Researcher: A lone cysteine sits on a strand at the heart of this site, flanked by a loop and charged helices. The target is a DUF5519 family protein from Gammaproteobacteria, and the binder is an antibody Fv.

Target: MAKLRKKLITELEKISGVDIHLWRPDRDFMVIDYKGKEIAHFHGNNEIDIRLSPEFVKKEGLVQAPNRIGHLNRKNGGTWLVCRFTRESHLAEVKRLVNVAIELR

Starting design: VH: EVQLVESGGGLVQPGGSLRLSCAASGYLSFFQRSHWVRQAPGKGLEWIGGIVPQYDETIFSPKFKGRFTISADTSKNTAYLQMNSLRAEDTAVYYCARNKLSGSLAYWGQGTLVTVSS VL: DIQMTQSPSSLSASVGDRVTITCRASSSIDDDDLHWYQQKPGKAPKLLIYSASSLLSGVPSRFSGSRSGTDFTLTISSLQPEDFATYYCQQSESPSTFGQGTKVEIK

Predicted complex (target, then binder):
Amino acid sequence: MAKLRKKLITELEKISGVDIHLWRPDRDFMVIDYKGKEIAHFHGNNEIDIRLSPEFVKKEGLVQAPNRIGHLNRKNGGTWLVCRFTRESHLAEVKRLVNVAIELR
Amino acid sequence: EVQLVESGGGLVQPGGSLRLSCAASGYLSFFQRSHWVRQAPGKGLEWIGGIVPQYDETIFSPKFKGRFTISADTSKNTAYLQMNSLRAEDTAVYYCARNKLSGSLAYWGQGTLVTVSS
Amino acid sequence: DIQMTQSPSSLSASVGDRVTITCRASSSIDDDDLHWYQQKPGKAPKLLIYSASSLLSGVPSRFSGSRSGTDFTLTISSLQPEDFATYYCQQSESPSTFGQGTKVEIK
């Protein structure tokens, strides 16, 4: 599982303007910024919250992760999509959504 | 463009089993729900169940719980409907569909016919 | 679970008529969870209207959707010969359900 997060980070670091860093090193809390603005962050090894828009999530029919760690109560259609990835074949769509988060900035 | 293609339909005896496939081509998100819907000859649409491929979590109509299972393989961009203990009343065209635009079924396959007969 | 009761079961109308089809939900649902489909013989259903009133791109403007309480309505303002089809509503809360369909025949 840590291999999937590391692989995803490696791919995302190739994007110009993206910065990935530990915000809380003692808690393993990784934040992804684009040009100084947070666009995503990890919760552990297999969950990434991506800053999109309620309009995009609705238009695309994107479903939130069940039993998610982050954003425990999201009743208002917030800006974050909580995503889970547990297989290598899951990473391509997560990467695409991070790029959408960049475009929505 | 997005295309969904069902396969695996055919003639089967009562009590038999059959596995249907729904192969997707073109861009579709694994975060979108994949659905199975059936239509008996001359009848209306009946929702069977769905799966979000990214999470492997399934939801079923109570009518089909226990006899039918749904799975997905994200490496093949394919969803499956496993049907067991088939009965004559399961004779129908089976469609797969994908949601977009909220929970609407924006993409449909052409359907595959399942006939349960002696 | 939520049942969708669709009326009428069938209707006949002339080209140019205003046609109204209604779906009633057995309990309250959000607009985002009500969708309308058209199905022609031998074909898969096609989405017409999503989220109660949003018209899918490419669908003629004579189609519209509306809501009053638990009643959702599909209207065809001036029926055309190509509108001969069966129409279904669908609620998309889990578990999802369809109305039983309305067959529209052109006189």

How do they meet?

Modeller: Every structure and outcome here comes from computation rather than experiment. Numbering is sequential along each chain, and binder residues are marked heavy or light. CDR-H1 lies against target Leu62, Cys83 and Glu93. CDR-H2 covers the target loop from Val63 to Pro66, while CDR-H3 meets the target's helical Lys58, Lys59 and Glu60.

Researcher: What does heavy Y55F do in CDR-H2?

Modeller: It underperforms the starting design in silico. Heavy Tyr55 rests on the target loop and Arg84, hydrogen bonding to the backbone of target Val63, Ala65 and Val82. The variant has no reliable pose, but the missing hydroxyl is a plausible cause.

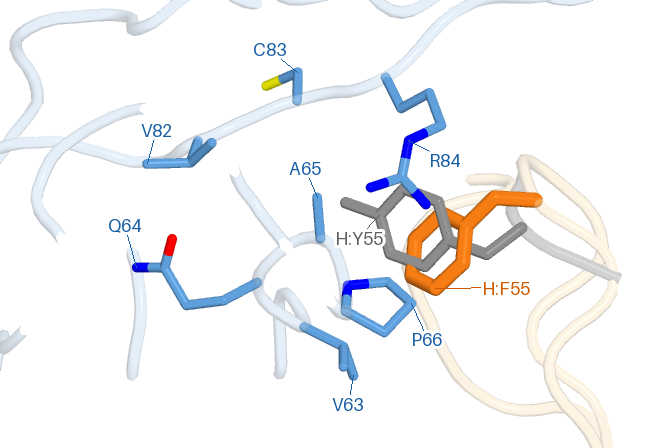
Heavy Y55F overlaid on the starting pose by target Val63 to Pro66, with the old side chain gray, the new one orange and target residues blue. Only one of the repeated predictions is pictured each time, with dashes for its possible hydrogen bonds; the text counts only contacts that most of the models share.

Researcher: And heavy Q32R, in CDR-H1?

Modeller: That is expected to reduce affinity sharply. Heavy Gln32 hydrogen bonds to the backbone of target Glu60, and arginine yields no dependable model. Despite its complementary charge, it may be too long for that bond.

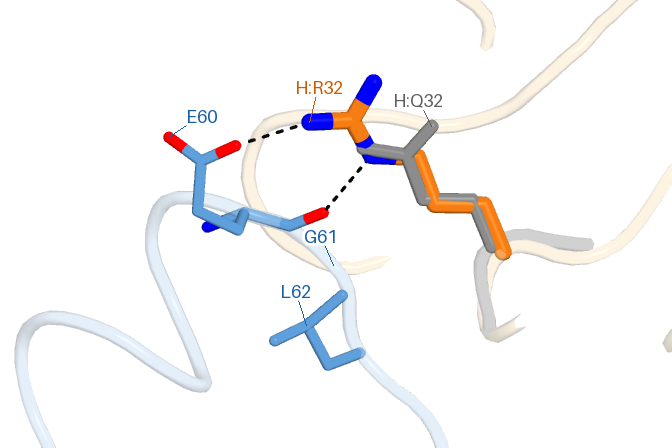
Heavy Q32R beside target Glu60, Gly61 and Leu62.

Researcher: How about heavy F31L+V52T+S102Y, across all three heavy CDRs?

Modeller: It outperforms the start in silico and becomes the working design. Heavy Leu31 keeps phenylalanine's contacts with target Leu62 and Cys83 and its backbone bond to Val63, but gives up Leu81, Glu93 and Leu97. Heavy Thr52 touches target Val63, as valine did. Where serine offered only a backbone bond, heavy Tyr102 lies against target Lys58 and Lys59 and hydrogen bonds to Glu55 and the Lys59 backbone. Heavy Phe30 also gains contact with target Cys83, His90 and Glu93. No single mutation can take the credit.

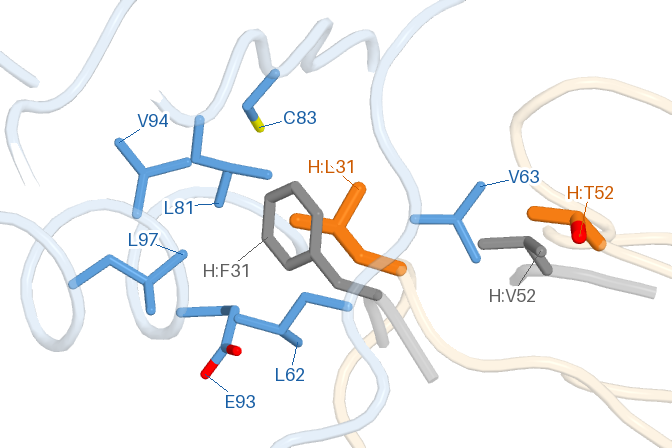
Heavy F31L+V52T among target Leu62, Val63, Cys83 and Glu93.

Researcher: What happens with heavy Y55F on this background?

Modeller: It underperforms heavily in silico. Here heavy Tyr55 covers the same loop and hydrogen bonds to the backbone of target Arg84. The variant cannot be placed with confidence, which again suggests an anchoring role for the hydroxyl.

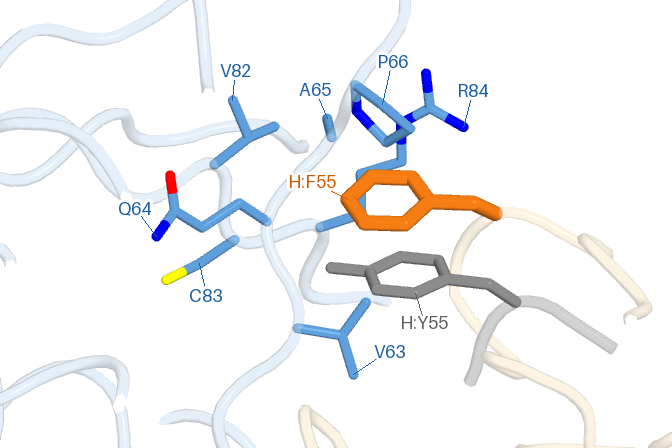
Heavy Y55F beside target Val63 to Pro66 and Arg84.

Researcher: What about heavy L31Y, in CDR-H1?

Modeller: A large reduction in affinity is expected. Heavy Leu31 nestles against target Leu62 and Cys83, whereas tyrosine gives no trustworthy pose. Since phenylalanine fits in the starting design, the trouble may be a hydroxyl entering a nonpolar patch.

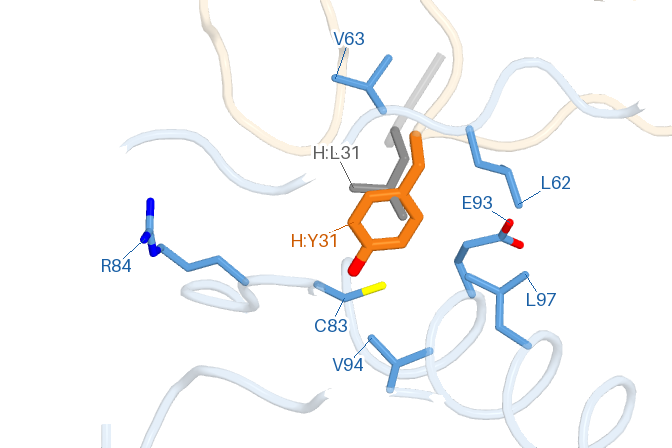
Heavy L31Y near target Leu62, Cys83 and Leu97.

Researcher: And heavy E57W, in CDR-H2?

Modeller: In silico, it underperforms by a wide margin. Heavy Glu57 leans on target Pro66. Tryptophan often stacks well on proline, but no convincing complex emerges, so perhaps it lacks room.

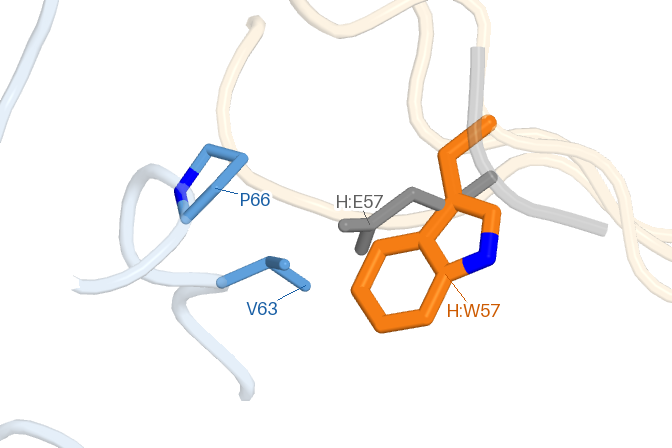
Heavy E57W beside target Val63 and Pro66.

Researcher: How does heavy F30L+Y55F+L101K fare?

Modeller: It is expected to reduce affinity. In CDR-H1, heavy Phe30 touches target Cys83, Phe85, His90, Glu93 and Val94, and leucine retains only His90. Heavy Phe55 stays on the loop but loses the bond to target Arg84. In CDR-H3, heavy Lys101 preserves the backbone bond to target Lys59. Earlier variants make the lost hydroxyl a suspect, though this one cannot separate the effects.

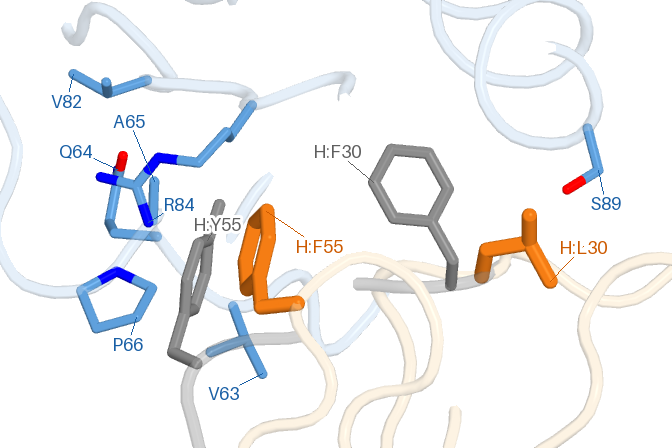
Heavy F30L+Y55F with target Val63 to Pro66, Arg84 and Ser89.

Researcher: What of heavy R33L+E57W+Y102D?

Modeller: That combination greatly underperforms in silico, and its pose is uncertain. It alters the contacts of heavy Arg33 in CDR-H1 with target Val63, heavy Glu57 with target Pro66, and heavy Tyr102 with the target helix. Aspartate could repel target Glu55, but heavy E57W is already costly alone.

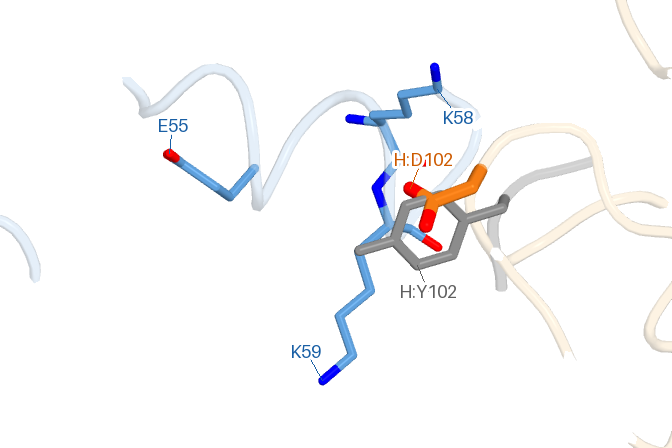
Heavy Y102D beside target Glu55, Lys58 and Lys59.

Researcher: And a leucine in CDR-H2, heavy Y55L?

Modeller: Expected affinity falls steeply, and the model settles on no clear arrangement. Leucine has neither the flat ring that covers the target loop nor the hydroxyl that reaches target Arg84, and both losses may matter.

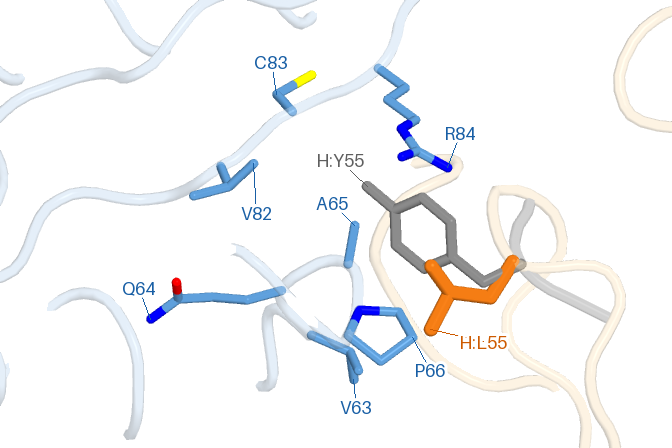
Heavy Y55L near target Val63 to Pro66 and Arg84.

Researcher: What comes of heavy L31S+R33L+K100Y?

Modeller: It underperforms severely in silico, with no reliable pose. In the working design, heavy Leu31 meets target Leu62 and Cys83, heavy Arg33 meets target Val63, and heavy Lys100 in CDR-H3 only grazes target Lys59 and Glu60. Serine may leave the nonpolar patch underfilled, but the other mutations could also be responsible.

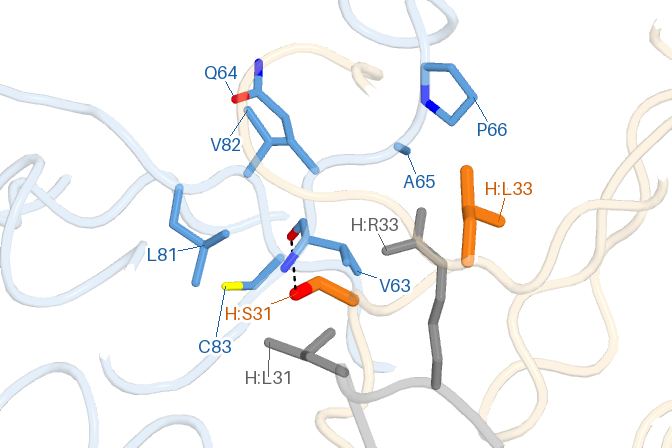
Heavy L31S+R33L near target Val63, Leu81 and Cys83.

Researcher: In CDR-H3, what does heavy Y102I do?

Modeller: It is expected to reduce affinity greatly. The tyrosine ring lies along target Lys58 and Lys59 and its hydroxyl reaches Glu55. Isoleucine gives no credible placement, and its branched shape may suit those long lysine stems poorly.

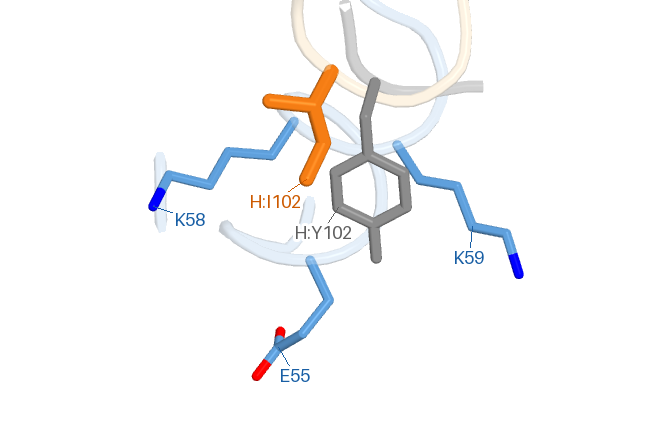
Heavy Y102I beside target Glu55, Lys58 and Lys59.

Researcher: And heavy Y102H?

Modeller: Histidine underperforms in silico, though less than isoleucine. It keeps the packing against both target lysines and the backbone bond to Lys59, but loses the bond to Glu55. A flat ring seems to do part of the job, with tyrosine's longer polar reach adding to it.

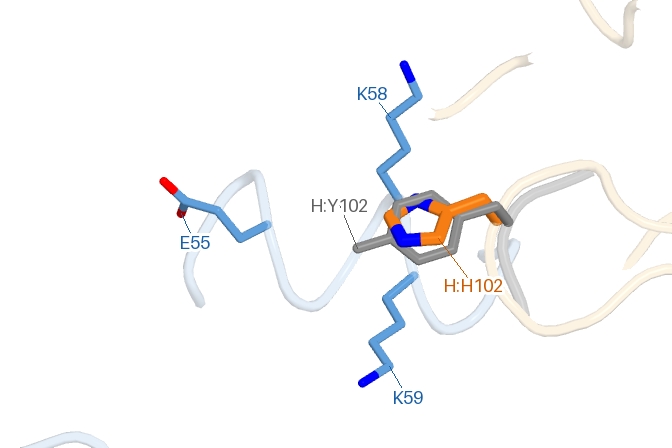
Heavy Y102H with target Glu55, Lys58 and Lys59.

Researcher: How about heavy Q54T+Y55W+Y102E?

Modeller: Affinity is expected to drop substantially, and the complex is unresolved. In CDR-H2, heavy Gln54 hydrogen bonds to target Thr86 and the Arg84 backbone, which threonine may be too short to reach. Both tyrosines are replaced as well, one on the target loop and one near target Glu55, so the cause remains open.

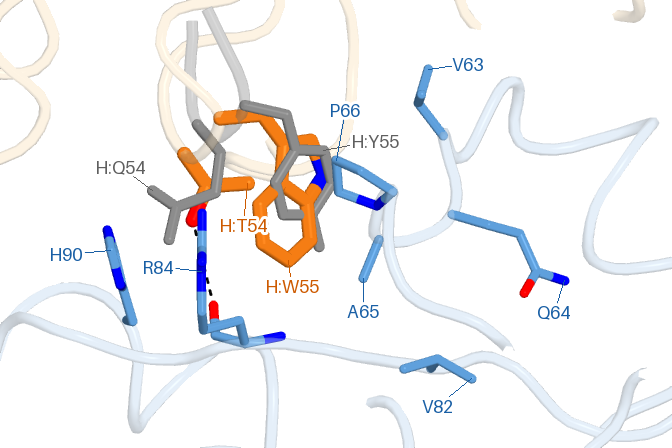
Heavy Q54T+Y55W near target Val63 to Pro66, Arg84 and His90.

Researcher: What about changing both chains, with heavy S29V + heavy L101F + light Y50S?

Modeller: That variant strongly underperforms in silico and has no dependable pose. Valine cannot make the side-chain hydrogen bond from heavy Ser29 in CDR-H1 to target Glu93. Heavy Leu101 holds target Lys59 through its backbone, and light Tyr50, in the framework, only brushes that lysine. The serine is a reasonable suspect, but is not tested alone.

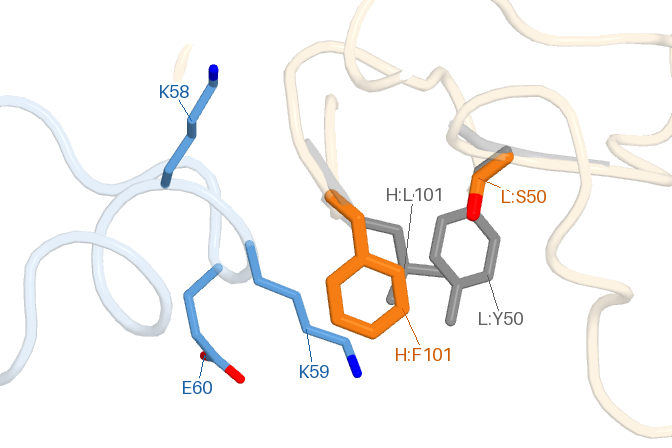
Heavy L101F + light Y50S overlaid on the working design's pose by target Lys58, Lys59 and Glu60.

Researcher: Back in CDR-H1, what does heavy F30M do?

Modeller: Expected affinity is essentially unchanged, so the working design stays. Methionine makes no lasting contact where the ring touched target Cys83, Phe85 and the adjacent helix. Neighbours may compensate: although some other contacts go, heavy Tyr27, Leu31 and Gln54 pick up target Arg96, Glu93 and His90, respectively.

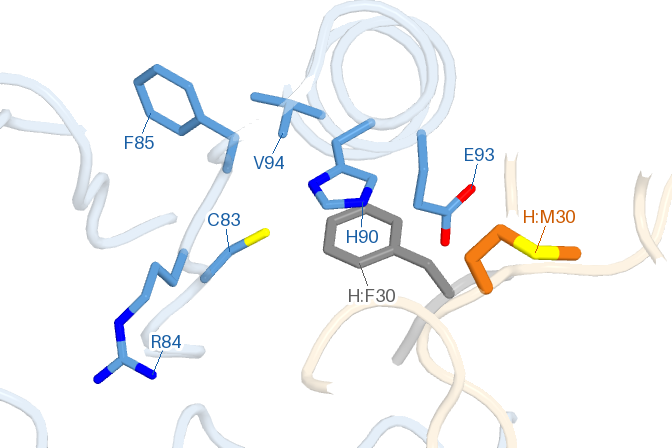
Heavy F30M near target Cys83, Phe85, His90 and Glu93.

Researcher: And heavy F30Y?

Modeller: It underperforms in silico. Tyrosine gains a hydrogen bond to the backbone of target Arg84 and keeps His90 and Glu93, but leaves Cys83, Phe85 and Val94. Heavy Arg33 also loses target Val63. The new bond apparently does not repay the cost of accommodating the hydroxyl.

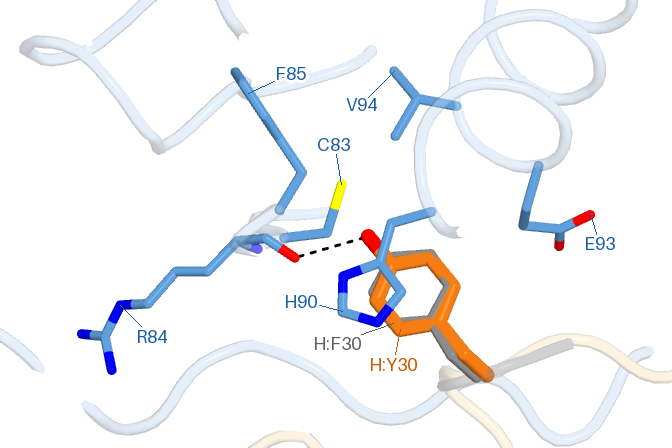
Heavy F30Y beside target Arg84, His90 and Glu93.

Researcher: What about heavy F30L alone?

Modeller: It is expected to enhance affinity and joins the working design. Leucine keeps only target His90 from the ring's contacts. Heavy Tyr27, Leu31 and Gln54 make the same gains as with methionine, while heavy Gln54 loses its bond to target Thr86. Leucine may let its neighbours settle while keeping a foothold itself, though the contacts do not fully explain the gain. The earlier loss with heavy F30L+Y55F+L101K therefore probably involves the other mutations.

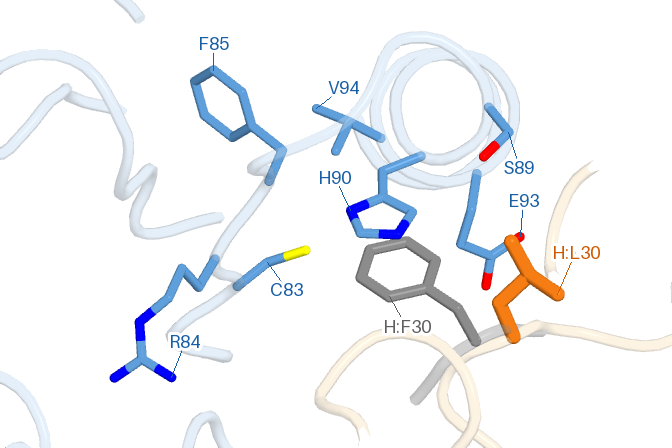
Heavy F30L near target Cys83, His90 and Glu93.

Researcher: And heavy Q54M, in CDR-H2?

Modeller: It outperforms the working design in silico and is kept. Glutamine touches target His90 and hydrogen bonds to the Arg84 backbone. Methionine gives up that bond and settles against target Cys83, Phe85 and His90. A flexible, nonpolar side chain probably suits this patch, which heavy Phe30 once covered. The gain comes even though heavy Leu31 loses target Cys83 and Glu93, and heavy Tyr55 loses target Val63.

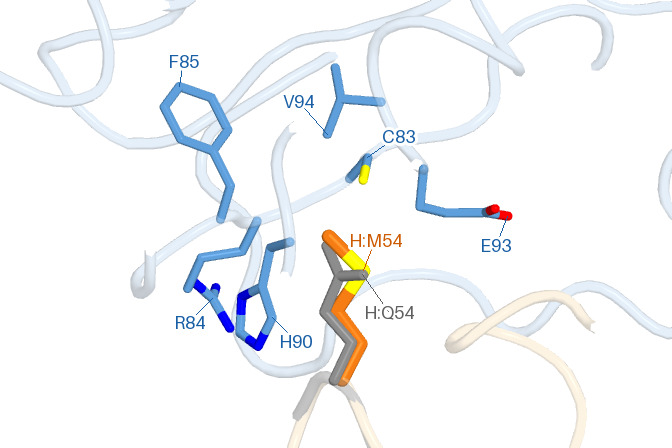
Heavy Q54M beside target Cys83, Phe85 and His90.

Researcher: Which design comes out best overall?

Modeller: The one carrying heavy F30L+F31L+V52T+Q54M+S102Y. It far outperforms the start in silico, with moderate confidence in its predicted interface.

Final design: VH: EVQLVESGGGLVQPGGSLRLSCAASGYLSLLQRSHWVRQAPGKGLEWIGGITPMYDETIFSPKFKGRFTISADTSKNTAYLQMNSLRAEDTAVYYCARNKLYGSLAYWGQGTLVTVSS VL: DIQMTQSPSSLSASVGDRVTITCRASSSIDDDDLHWYQQKPGKAPKLLIYSASSLLSGVPSRFSGSRSGTDFTLTISSLQPEDFATYYCQQSESPSTFGQGTKVEIK

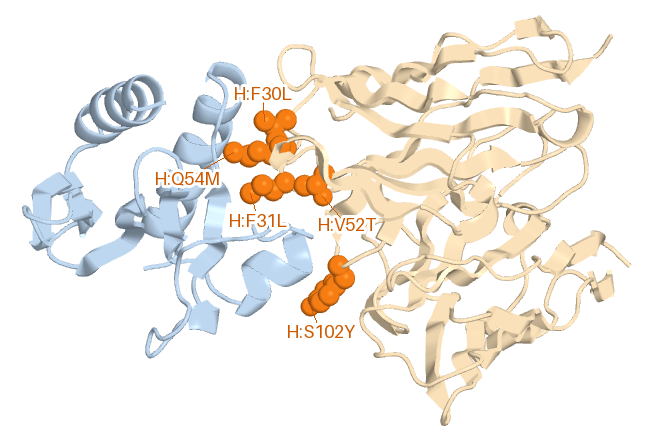
The final complex, with the target pale blue, the binder pale orange and side chains that differ from the start as orange spheres.

Researcher: So what does this target want from a binder?

Modeller: The predictions favor medium-sized nonpolar side chains in the middle: heavy Met54 on target Cys83 and Phe85, heavy Leu30 on target His90 and Glu93, and heavy Leu31 on target Leu62. They also favor two tyrosines. Heavy Tyr55 covers the target loop and bonds to the backbone of target Val82 and Arg84. Heavy Tyr102 lies on target Lys58 and Lys59, although its bond to Glu55 is absent from the final model.

Polar contacts around them look worth keeping: heavy Ser29 with target Glu93, heavy Gln32 and Lys100 with target Glu60, heavy Thr74 with target Ser89, and light Asp32 with target Lys58. So do the backbone bonds to target Lys59 and Val63.

The predictions argue against replacing either of those tyrosines, and against tyrosine at heavy 30 or 31, arginine at heavy 32 and tryptophan at heavy 57. Around the target's cysteine, they favor nonpolar fit over extra bulk or another hydrogen bond.